# A minibinder for a HicB-like antitoxin

The target is a HicB-like antitoxin of toxin-antitoxin system domain-containing protein.

Target sequence: MAEPLRYAVIIERYDTGYGAYVPDLPGCGATAQTEDQVRERIRTAIEVHLRSLREDGDPIPKPTSLAETVEVAA

Starting binder: SLLEEIDKVDLENADEIVEKFKEWAKEKRLFSKSVQTILEMIEMNKENPEGFVKFIRTQLKAFVIYILAKLAQ

All structures and effects on binding described here are computed predictions, not measurements.

## Binder helices 3 and 4

The first mutant carries K70R in helix 4. The starting design, our initial baseline, has no reliable pose, so K70 has no assignable partner. The mutant is predicted to perform like the baseline. Its pose remains uncertain, and lysine stays.

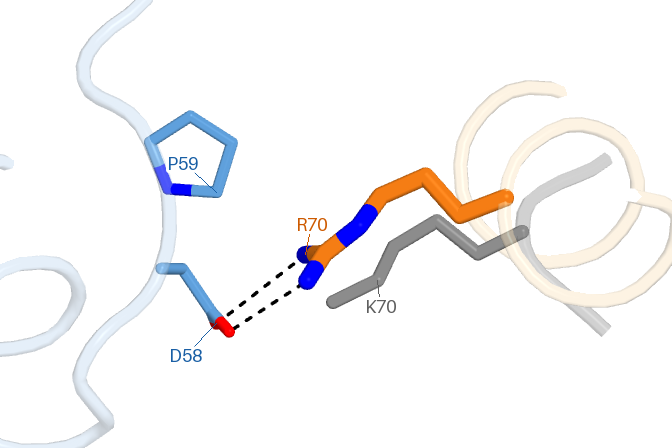
K70R near target D58 and P59, with the old side chain gray, the new one orange and target residues blue. These views use one predicted model apiece and draw its polar contacts as dashes; the description keeps to bonds found in a majority of the models.

S34T adds a methyl group to a helix 3 serine whose contacts are likewise undefined. Predicted binding moves upward, and the change is kept. A pose emerges in which T34 hydrogen-bonds to target D56 through both backbone and side chain. Threonine's branching may hold the hydroxyl in a useful orientation.

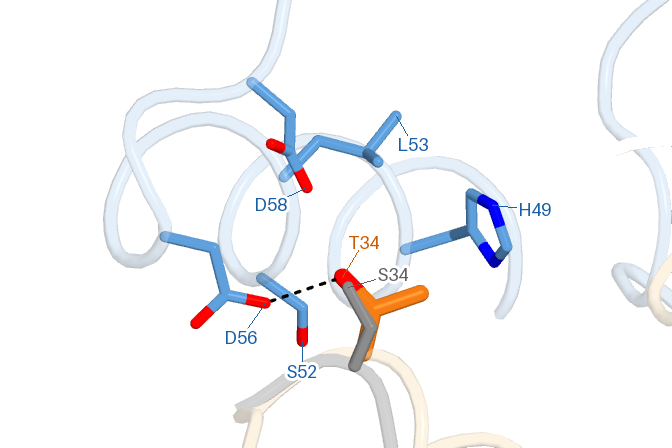
S34T with target H49, S52, L53 and D56.

G51F replaces a helix 4 glycine that only grazes target Y14 and T31. In predicted binding it is an improvement, and it joins the baseline. The ring lies against target Y14, G19, A20 and T31, probably filling space over the small residues of that strand. Nearby contacts shift, with binder F55 moving from target G29 to C28.

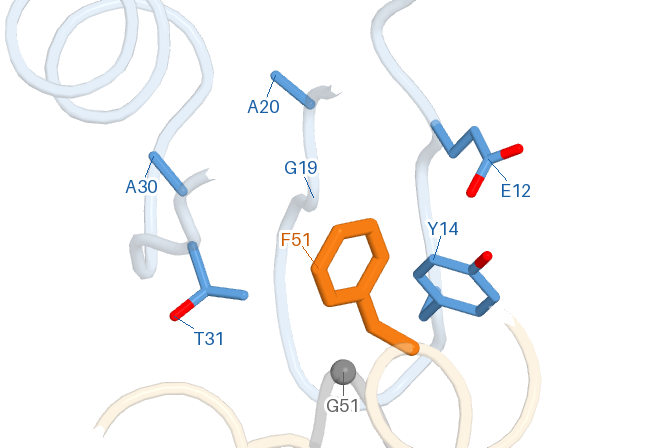
G51F with target Y14, G19, A20 and T31.

F63R and Y66F together alter a ring resting on target P26 and another just reaching target D58. The mutant is predicted to underperform the baseline and is dropped. R63 only brushes target P26 and L53, and F66 has no lasting partner. Losing aromatic packing against proline is a plausible cost, though neither change is tested alone.

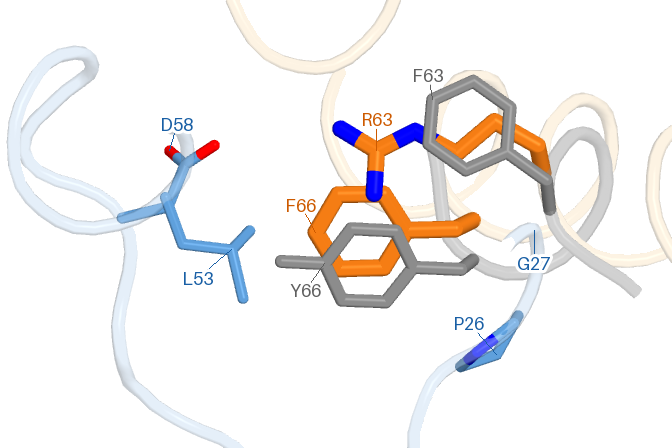
F63R and Y66F with target P26, L53 and D58.

## Helix 3 along the target's helix and strand

T37S removes a methyl group from a threonine hydrogen-bonded to target S52. The computed direction is downward, so threonine stays. Serine loses the bond and merely skims target V48 and S52, suggesting that the branch helps aim the hydroxyl.

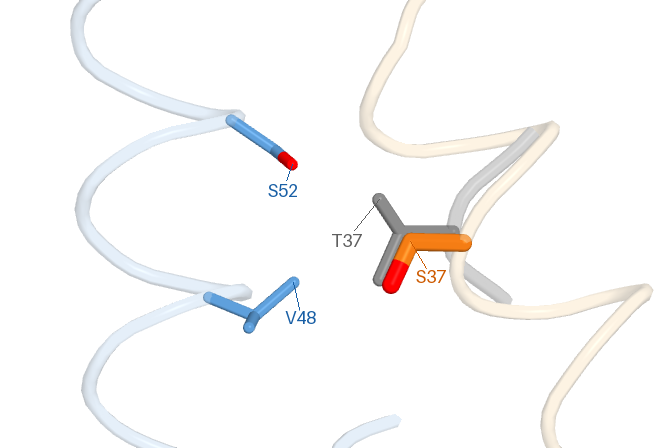
T37S with target V48 and S52.

T34S restores serine where threonine now bonds to target D56 and the backbone of target S52 and L53. For modelled binding this is a large step backward, and T34 is retained. The pose becomes uncertain even with binder F51 present, which supports a role for threonine as an anchor.

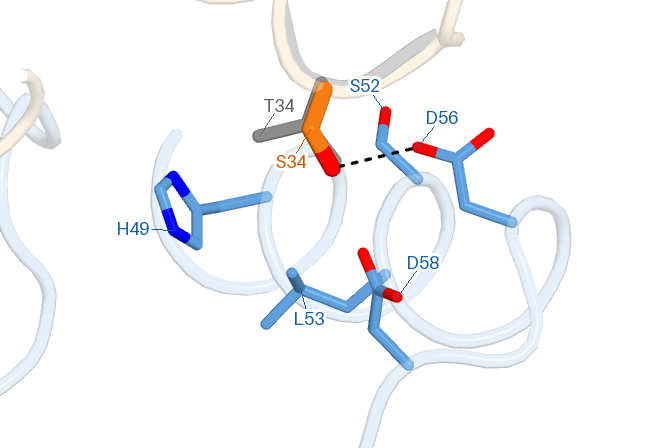
T34S with target S52, L53 and D56.

N45H changes a residue lying against target T31. The mutant is predicted to outperform the baseline by far and replaces it. Histidine settles on target G29 and A30, binder M41 shifts from target G29 to target A45, and binder F55 regains target G29. The benefit may come from this wider resettling as much as from the ring itself.

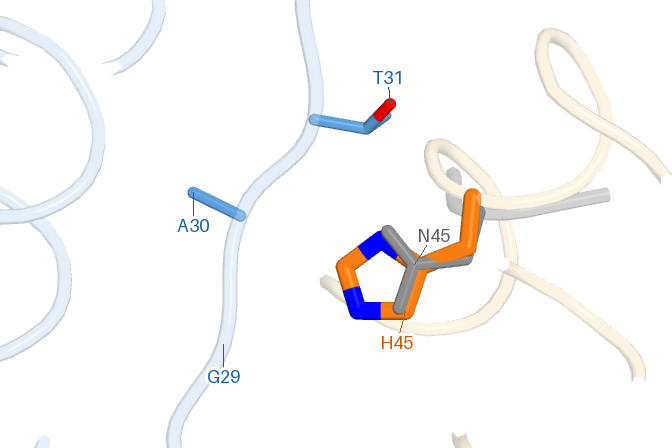
N45H with target G29, A30 and T31.

## The flanks of the interface

K54H replaces a lysine that lies along target E12 and forms a salt bridge with it. Predicted binding falls sharply, and lysine stays. Histidine hardly reaches target Y14, while binder I38 and E50 lose their contacts with target H49 and Y14, respectively. Shorter and mostly uncharged, histidine probably cannot sustain the ion pair.

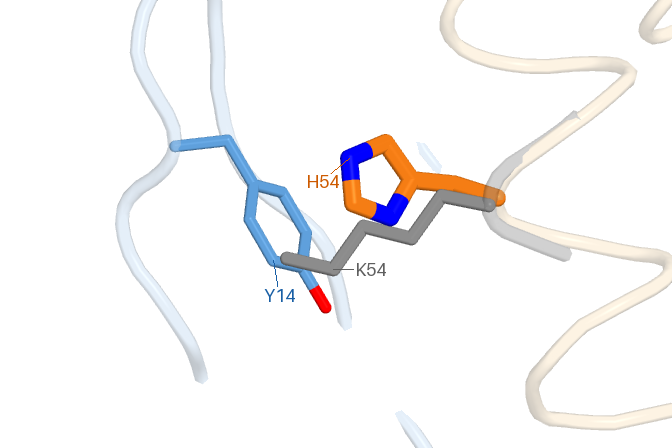
K54H near target Y14, with the old binder overlaid on the new pose.

K33M and T34W come together. Binder K33 rests on target S52 and D56 and bonds to the latter through its backbone, while T34 bonds to target S52, L53 and D56. In computed binding the pair is a major setback and is discarded. No reliable pose remains. Bulky tryptophan lacks threonine's hydroxyl and is the likelier cause, but K33M may contribute.

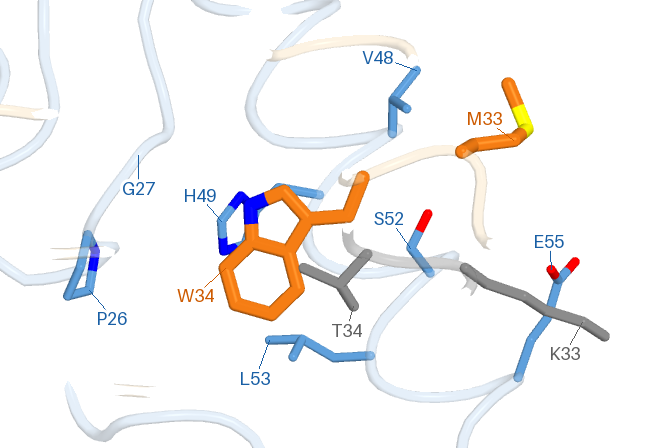
K33M and T34W with target H49, S52, L53 and E55.

E50L puts a hydrophobic side chain where glutamate leans on target Y14. The mutant is expected to underperform the baseline, so glutamate remains. Leucine meets the same tyrosine, and binder T34 gains packing against target L53. These contacts do not explain the decline.

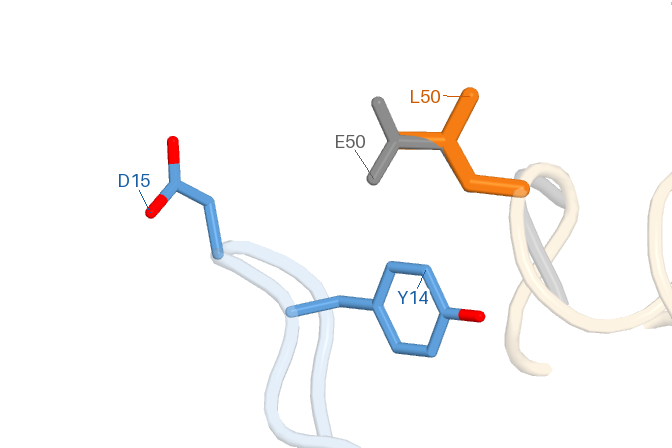
E50L with target Y14 and D15.

## Helix 3 and the loop that follows

I38V shortens a side chain touching target G27 and H49. The predicted direction is upward, and valine is adopted. It keeps only the glycine contact, but binder T34 now meets target L53, binder F55 reaches target Y21, and binder N48 bonds to target T16. Less bulk may let the surrounding surfaces fit more closely.

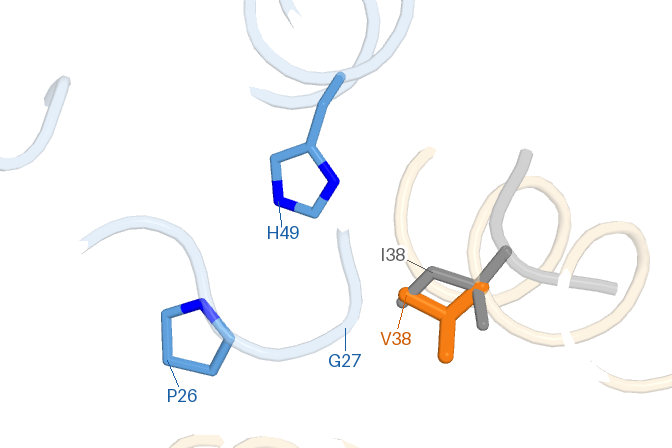
I38V with target P26, G27 and H49.

M44E introduces a charge where methionine makes glancing contact with target T31. For predicted binding it is a large step backward and is rejected. The new residue's backbone bonds to target T31, but packing is lost between binder T34 and target L53, and between binder N48 and target T16. Despite added contacts at target G27 and C28, the binder may sit less well overall.

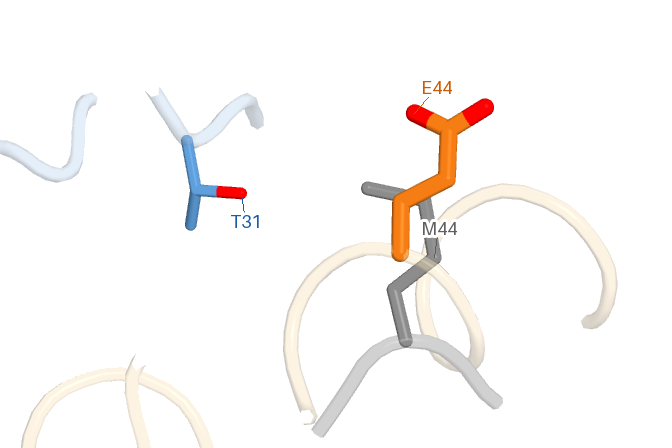
M44E beside target T31.

N48V replaces a loop asparagine that bonds to target T16 and nestles against target T16 and T31. The mutant is predicted to fall far short of the baseline and is set aside. Valine finds no stable partner, and binder T37 loses its bond to target S52. In this background, the loop's polar contact seems to steady distant parts of the interface.

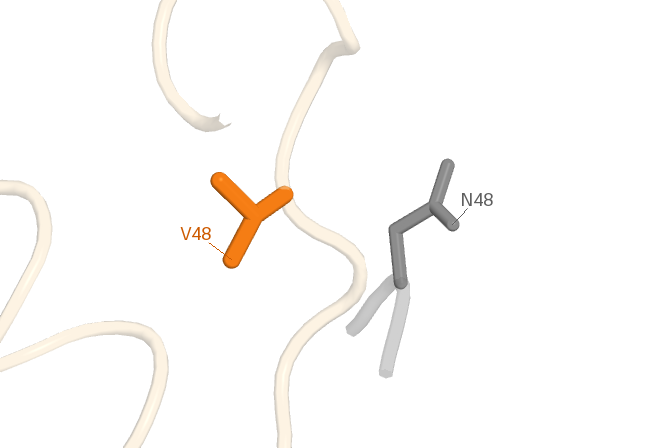
N48V, with the old binder overlaid on the new pose.

M41N and H45A change a methionine now lying on target G29 and A30 and a histidine that no longer holds a persistent contact. Computed binding rises, and both are carried forward. N41 bonds to the backbone of target G27, while binder A45 lightly touches target T31. An amide suits exposed backbone, and the histidine may have become dispensable, but the two effects cannot be separated.

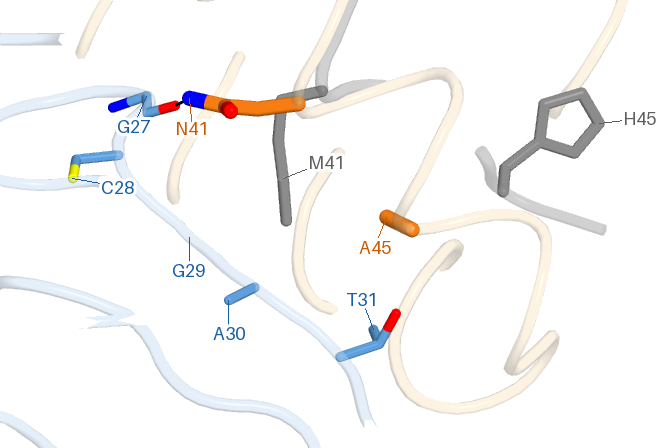
M41N and H45A with target G27, G29, A30 and T31.

M44E is tried on this new baseline, where methionine still just brushes target T31. In predicted binding it is neither a gain nor a loss, and methionine stays. Glutamate is equally peripheral. Binder E47 loses its bond to target T31, while binder N48 gains one to the backbone of target T16. The earlier penalty apparently depends on the neighbors at binder positions 41 and 45.

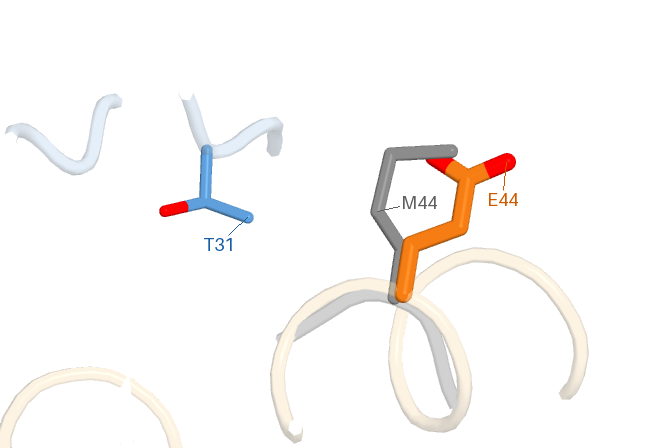
M44E beside target T31.

## The binder's loops and helix 4

I67L alters a helix 4 residue with no regular target partner. The mutant is predicted to match the baseline and is not adopted. Leucine also stays clear of the target, which probably explains the tolerance, although binder K33 and F55 pick up contacts with target E55 and Y21.

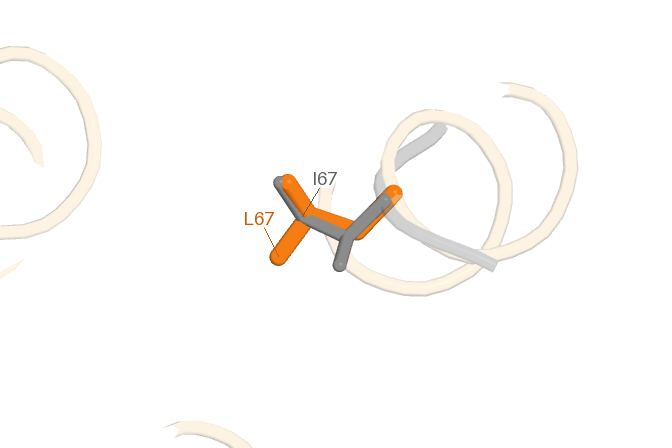
Close-up of I67L in the binder.

N48V is paired with L68E. The asparagine bonds to target T16, while the leucine makes no sustained contact. Predicted binding moves in neither direction, and the baseline stands. E68 remains off the interface, but V48 now fits against target Y14, T16, G17 and T31, and binder E50 bonds to target T16. These contacts may compensate for the lost amide.

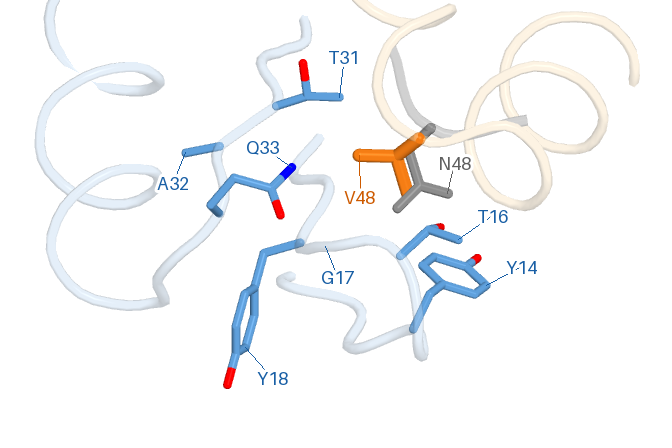
N48V with target Y14, T16, G17 and T31.

D10S removes a charge from a binder loop residue that does not engage the target. In modelled binding it brings neither gain nor loss, so aspartate remains. Serine is just as uninvolved, as expected outside the interface.

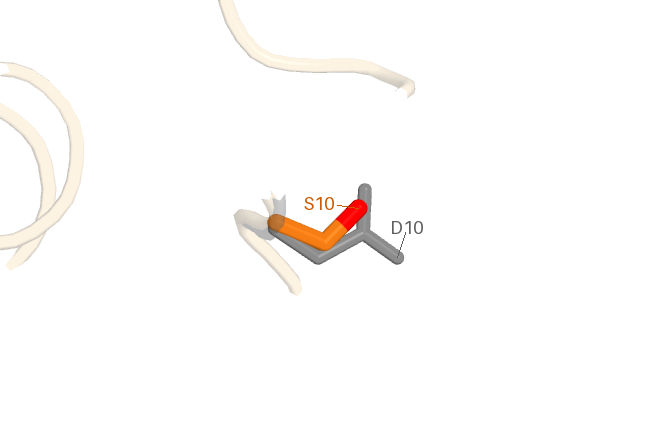
Close-up of D10S in the binder.

N48V is combined with T58V, replacing the asparagine bonded to target T16 and a threonine with no consistent partner. The mutant is predicted to perform like the baseline, which is retained. V58 stays unengaged, and V48 again meets target Y14, T16, G17 and T31. Binder E50 bonds to target T16, while binder E47 releases target T31. With both pairings tolerated, the changes at binder positions 41 and 45 probably let valine's packing substitute for asparagine's bond.

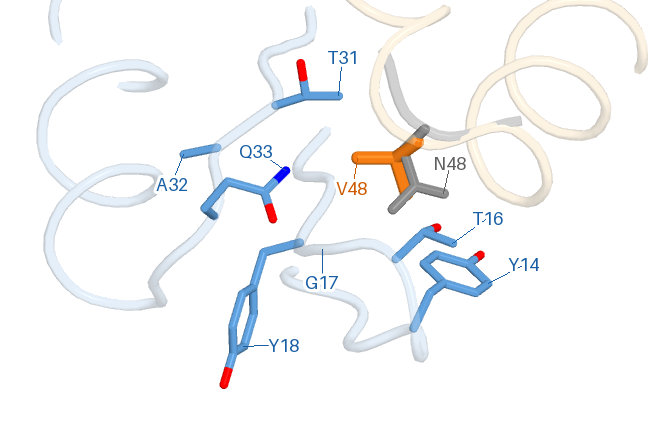
N48V with target Y14, T16, G17 and T31.

## The whole interface

The best design carries S34T, I38V, M41N, N45A (by way of histidine) and G51F. It has a well-defined modelled interface and is predicted to bind far better than the start.

Final binder: SLLEEIDKVDLENADEIVEKFKEWAKEKRLFSKTVQTVLENIEMAKENPEFFVKFIRTQLKAFVIYILAKLAQ

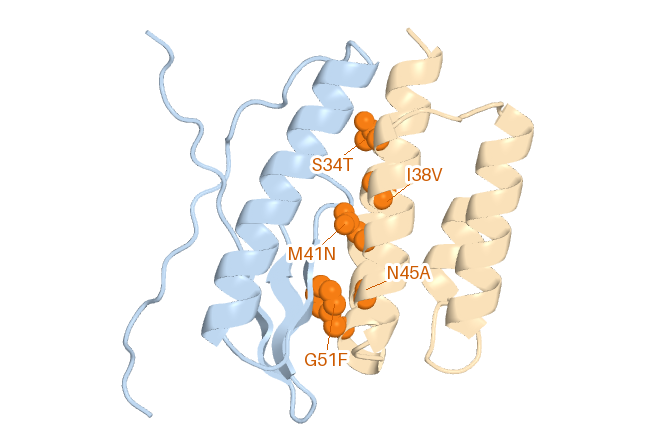
The final complex, with the target pale blue, the binder pale orange and side chains that differ from the start as orange spheres.

Against the target helix bearing S52, L53 and D56, the predictions favor threonines at binder positions 34 and 37. Beside target G27, they favor a compact valine at 38 and a backbone-bonding asparagine at 41, the latter tested only with alanine at 45. In helix 4, they favor an aromatic ring at 51 over target Y14, G19 and A20, lysine at 54 opposite target E12, and glutamate over leucine at 50. Binder F55 and F63 cover the target stretch from P26 to G29, and binder K70 pairs with target D58.

The predictions argue against serine at 34 or 37, histidine at 54, and the pairs K33M with T34W and F63R with Y66F. Methionine at 44 and asparagine at 48 are the safer choices, since their replacements are very costly in one background and bring no gain in another. Changes away from the interface offer no predicted benefit.